Interviewer: The target is human proteasome assembly chaperone 3: MEDTPLVISKQKTEVVCGVPTQVVCTAFSSHILVVVTQFGKMGTLVSLEPSSVASDVSKPVLTTKVLLGQDEPLIHVFAKNLVAFVSQEAGNRAVLLAVAVKDKSMEGLKALREVIRVCQVW

The starting minibinder is: SLEEFYIEVLKNMGFSKEEIKKILRDFIINKFGLDNIEDKSEWEEELDDLYTFIKVMYEKIAKKLGEKGIKEVAATLARVARVMFPEIIKKNN

Modelled complex:
């Protein structure tokens, strides 16, 4: 009787700017897991968590941490631009992002966000 | 526990009981002081990355759950891991 799914997941494969891309979005109670993979690799695992540094109740700031993979400034900016909307729409749930993408241009970013939207589980 | 969660994920990914025991033994041996001593194969690197991913998911999500919730999350993560780590799947299956 109480068999409510704890986890909801959607997956889509698309060609993004000429590169076959797999996106998987999985919703947990406290987190959204987003996987964007090209070349059959995990890439970089980034945590995007809302931060309440002050008593500001309007919008928390998203703090990014690289949990696995190479930590470089571009990945932090790319991760925020790619999935900040997910956290915002999911009631400020934290996002875990596994991303393996070479082309980090704005064109590629916009296309990837559209595939993530197709996999919306929030 | 983390070990139980890791085993459950591996089981749902299709590893046999014997394969899981070998992975656990070899992983423990290699992790203590050998992480950067020798070049690892791509499969071994993916296996290390898988463990780290599973550990992150356990600590942030599964740790708080009861036995049923842990199994449900592990089953879902196994499906996600098949997407993230295809070389592990090709070699094993």
């Amino acid at each position: 009787m109480e068999d409510t799914p704890l986890v909801i997941s959607k997956q889509k494969t698309e060609v993004v700017c000429g590169v076959p891309t797999q996106v998987v979005c999985t919703a947990f109670s406290s987190h959204i897991l987003v996987v964007v993979t090209q070349f059959g690799k995990m890439g970089t695992l980034v945590s995007l968590e809302p931060s309440s540094v002050a008593s500001d109740v309007s919008k928390p700031v998203l703090t990014t941490k690289v949990l696995l993979g190479q930590d470089e400034p571009l990945i932090h900016v790319f991760a925020k631009n790619l999935v900040a909307f997910v956290s915002q729409e999911a009631g400020n749930r934290a996002v875990l992002l596994a991303v393996a993408v070479k082309d980090k241009s704005m064109e590629g970013l916009k296309a990837l966000r559209e595939v993530i939207r197709v996999c919306q589980v929030w | 526990s983390l070990e139980e969660f890791y085993i459950e994920v591996l089981k749902n990914m299709g590893f046999s009981k014997e394969e899981i025991k070998k992975i656990l033994r070899d992983f423990i041996i290699n992790k203590f002081g050998l992480d950067n001593i020798e070049d690892k194969s791509e499969w071994e690197e993916e296996l290390d990355d898988l463990y780290t991913f599973i550990k992150v998911m356990y600590e942030k999500i599964a740790k708080k759950l009861g036995e049923k919730g842990i199994k449900e999350v592990a089953a879902t993560l196994a499906r996600v891991a098949r997407v993230m780590f295809p070389e592990i799947i090709k070699k094993n299956n």

Designer: Every structure and outcome here is computed rather than measured.

Interviewer: What does Lys60Ile, in the binder's helix 3, do?

Designer: It ranks far lower than the start. Lys60 forms a salt bridge with target Glu49 and rests against target Leu96. Isoleucine keeps Leu96 and adds target His31, but has no charge to pair with Glu49. Binder Phe53 and Met57 also each lose a hydrophobic contact.

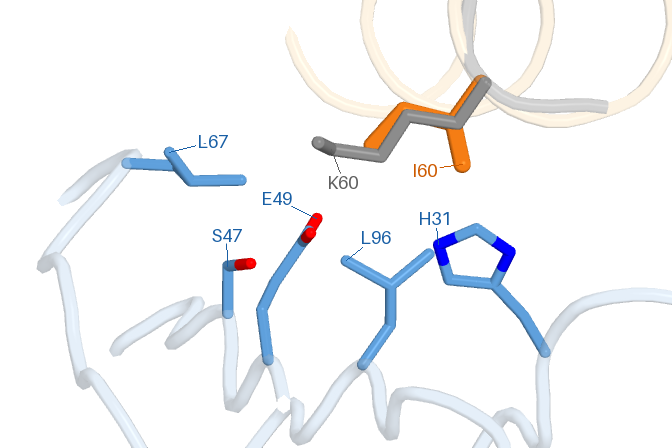
Lys60Ile, with the old side chain gray, the new one orange, and target residues including His31, Glu49 and Leu96 blue. Throughout, dashed lines are the polar contacts of just the one model drawn; the description keeps to bonds found in a majority of the models.

Interviewer: And Val56Met/Glu72Ile/Met84Phe, across helices 3 and 4?

Designer: The combination slightly underperforms in silico. Met56 loses valine's contact with target Leu96. Ile72 adds target Val7 and Phe28 but gives up a hydrogen bond to target Leu6, while Phe84 adds target Lys41 but loses a backbone hydrogen bond with target Met42. No single mutation can be blamed.

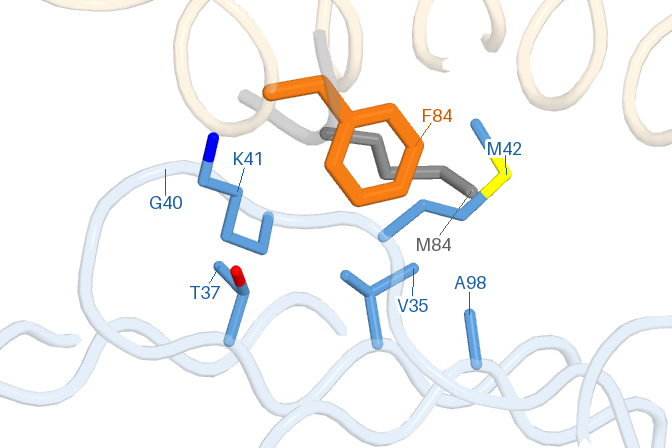
Met84Phe with target residues including Val35, Lys41 and Met42.

Interviewer: What about Ile61Tyr, in helix 3?

Designer: Predicted binding is reduced. Isoleucine sits against target Phe28 and His31; tyrosine hydrogen-bonds to His31 but leaves Phe28, and binder Phe53 and Met57 lose target Leu33. The larger ring may disturb more packing than its hydrogen bond repays.

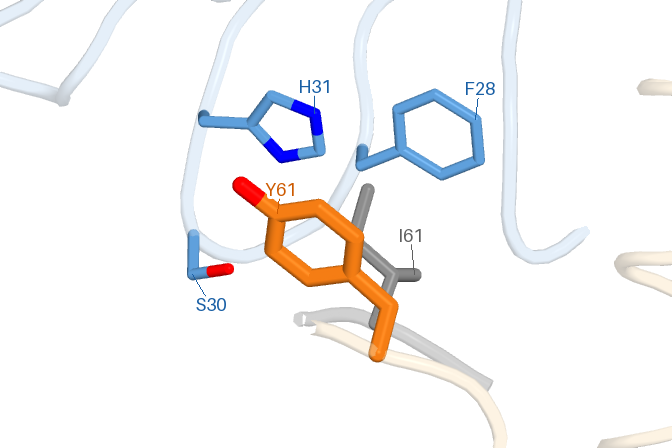
Ile61Tyr with target Phe28, Ser30 and His31.

Interviewer: How does Lys60Tyr fare?

Designer: It ranks about level with the start. Tyrosine exchanges the salt bridge to target Glu49 and contact with target Leu96 for packing against target Leu67. So losing the bridge need not be costly, perhaps because the ring compensates.

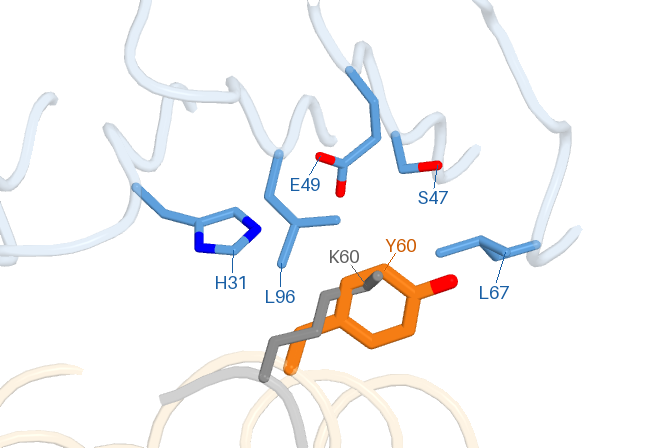
Lys60Tyr with target residues including Glu49, Leu67 and Leu96.

Interviewer: And Leu65Asn, further along helix 3?

Designer: Predicted binding is essentially unchanged. Leucine only grazes target Leu6, and asparagine only grazes target Ser29, so there seems to be little hydrophobic contact to lose.

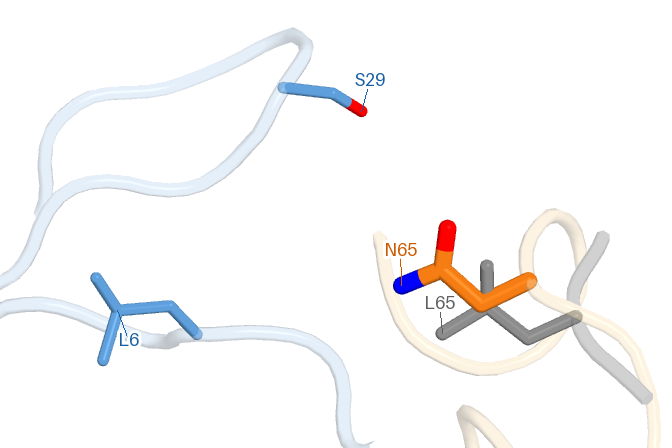
Leu65Asn with target Leu6 and Ser29.

Interviewer: What happens with Leu65Ala?

Designer: Its rank is also about the same. Alanine has no lasting contact with the target, suggesting that leucine's light touch on target Leu6 contributes little.

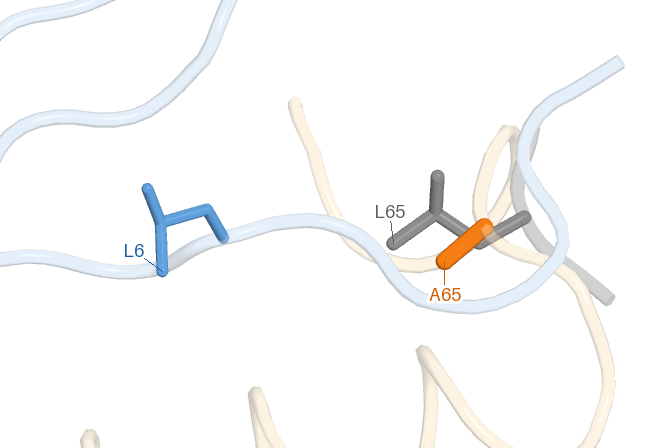
Leu65Ala with target Leu6.

Interviewer: And Phe85Tyr, in helix 4?

Designer: It is expected to leave affinity much as it is. Both rings lie against target Met42, and the added hydroxyl finds no hydrogen-bond partner on the target.

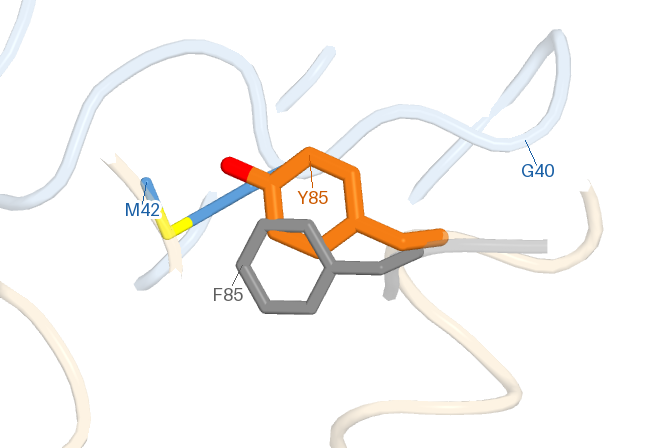
Phe85Tyr with target Gly40 and Met42.

Interviewer: What does Lys60Val do?

Designer: It underperforms in silico by a wide margin. Like isoleucine, valine loses the bridge to target Glu49 and touches target His31 and Leu96, while binder Phe53 loses target Leu45. Since tyrosine is tolerated, lost charge cannot be the whole explanation. Short, beta-branched side chains may fit poorly here and shift the helix's packing.

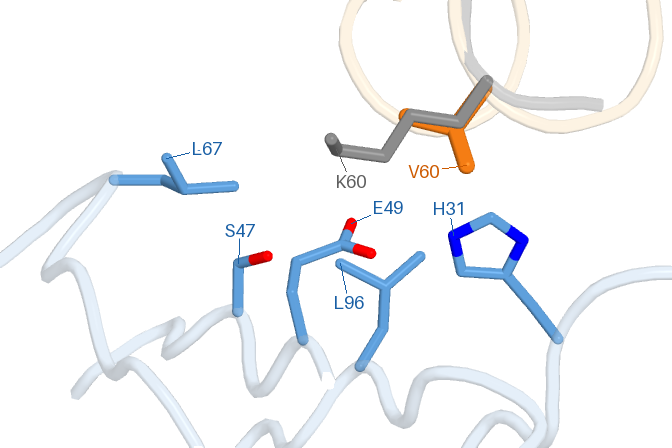
Lys60Val with target residues including His31, Glu49 and Leu96.

Interviewer: How about Met84Ile, in helix 4?

Designer: It ranks slightly higher and becomes the running best. Isoleucine keeps methionine's hydrophobic contacts with target Val35 and Met42, though the backbone hydrogen bond with Met42 disappears, as does binder Glu72's bond to target Leu6. The contacts do not explain the small gain.

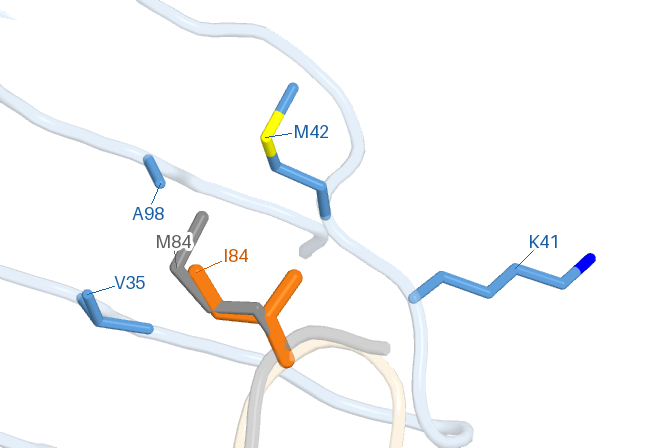
Met84Ile with target Val35, Lys41, Met42 and Ala98.

Interviewer: With Ile84 in place, what does Val56Met alone do?

Designer: Predicted binding stays about the same. Valine touches target Leu45, Leu67 and Leu96, and methionine retains the first two. This leucine patch apparently accepts either hydrophobic side chain, with no reward for extra length. Val56 stays.

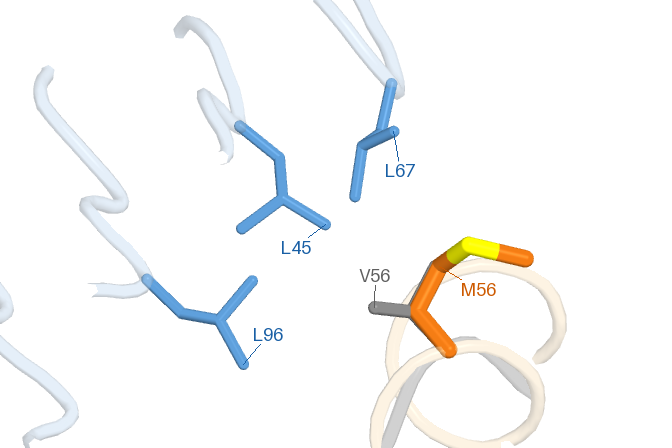
Val56Met with target Leu45, Leu67 and Leu96.

Interviewer: And Glu72Tyr, in helix 4?

Designer: It ranks alongside the running best and is not kept. Glutamate here only brushes target Thr4 and Pro5. Tyrosine hydrogen-bonds to the target backbone at Leu6, Ile8 and Ala27, and nestles against Leu6, Val7 and Phe28. However, binder helix 3 loses contacts with target Leu33 and Leu96, which may cancel those gains.

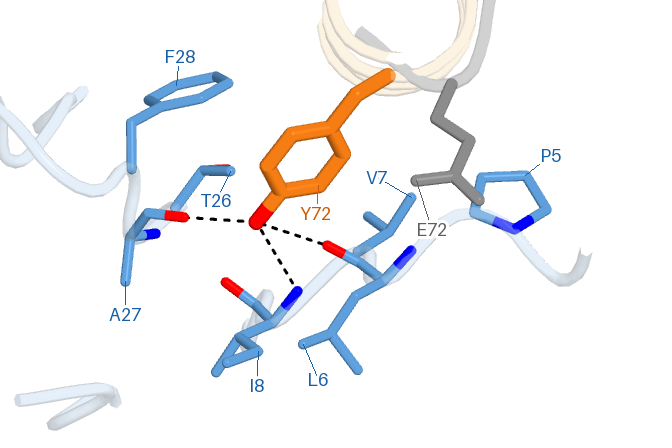
Glu72Tyr with target residues including Leu6, Val7, Ile8, Ala27 and Phe28.

Interviewer: What about Pro86Lys, in the same helix?

Designer: It is expected to enhance affinity, and joins Ile84 in the running best. Proline touches target Gly40, whereas lysine has no stable partner, so the benefit is probably indirect. Proline lacks the backbone hydrogen-bond donor that helices use, and replacing it may let this one settle differently. Binder Thr76 moves from target Val7 to Thr26 and Phe28, and binder Arg79 gains a hydrogen bond to target Ser9.

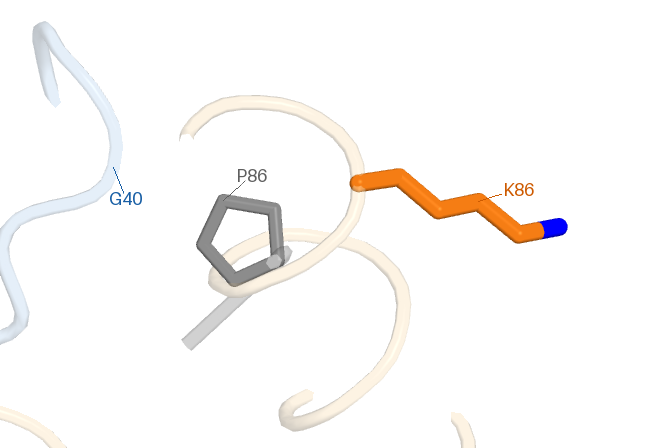
Pro86Lys with target Gly40.

Interviewer: How does the round with Leu2Pro/Met57Leu/Arg79Ile go?

Designer: Predicted binding is greatly improved, and all three mutations are carried forward. Position 2, in helix 1, has no persistent target contact either way. In helix 3, Met57's contacts with target Phe28 and Leu33 give way to leucine's faint touch on target Leu96. In helix 4, Ile79 drops arginine's hydrogen bonds to target Ser9 and Gln11 but stays against target Val24. A compact hydrophobic side chain may suit that spot, as it avoids partly burying a charge, but no variant separates the three effects.

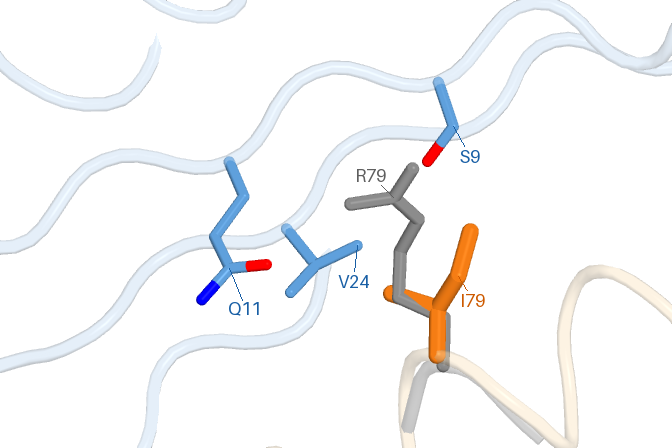
Arg79Ile with target Ser9, Gln11 and Val24.

Interviewer: And Leu65Thr?

Designer: The ranking hardly moves, so leucine stays. It merely skims target Ser29, and threonine makes no lasting contact, again suggesting a peripheral position.

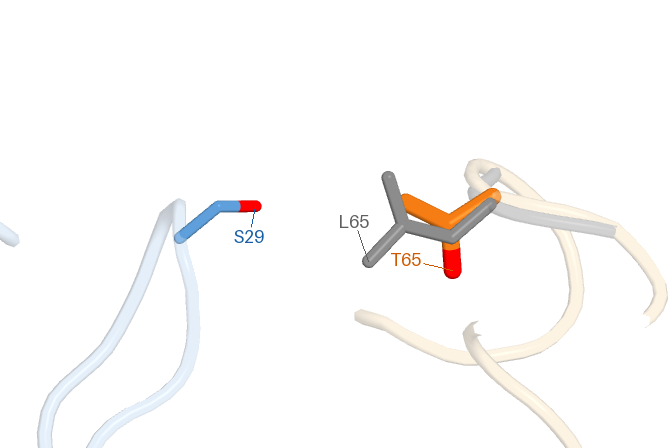
Leu65Thr with target Ser29.

Interviewer: Which design is best overall?

Designer: The one carrying Leu2Pro/Met57Leu/Arg79Ile/Met84Ile/Pro86Lys, which ranks far higher than the start and has a confidently predicted interface: SPEEFYIEVLKNMGFSKEEIKKILRDFIINKFGLDNIEDKSEWEEELDDLYTFIKVLYEKIAKKLGEKGIKEVAATLAIVARVIFKEIIKKNN

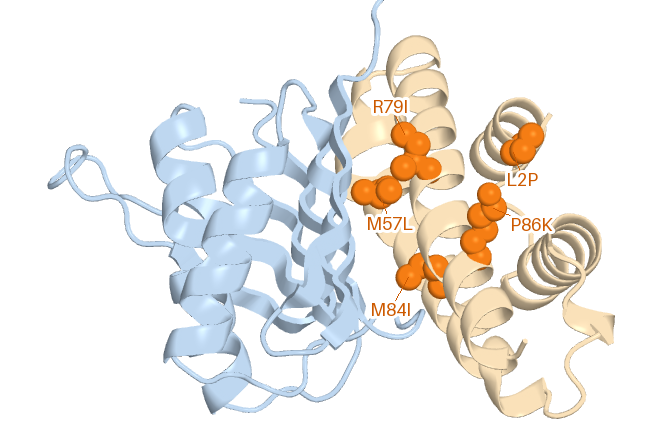
The whole final complex, with the target pale blue, the binder pale orange and side chains that differ from the start as orange spheres.

Interviewer: What does this target want from a binder?

Designer: The predictions favor two helices laying mostly hydrophobic side chains across its strands and neighboring loops. From helix 3, aromatic Phe53 and compact Val56 cover target Leu33, Leu45, Leu67 and Leu96, Ile61 meets target Phe28 and His31, and the long, positive Lys60 reaches target Glu49. From helix 4, Glu72, Val73 and Thr76 gather around target Phe28, while aliphatic Ile79 and Ile84 meet target Val24 and Met42, respectively.

On the binder, they argue against beta-branched residues at 60, although tyrosine is tolerated there, and against tyrosine at 61 and proline at 86. Position 65 accepts varied side chains. Extra hydrogen bonds bring no predicted gain in the tyrosine variants at 61 and 72, where helix 3 loses hydrophobic contacts, so the predictions favor preserving that packing.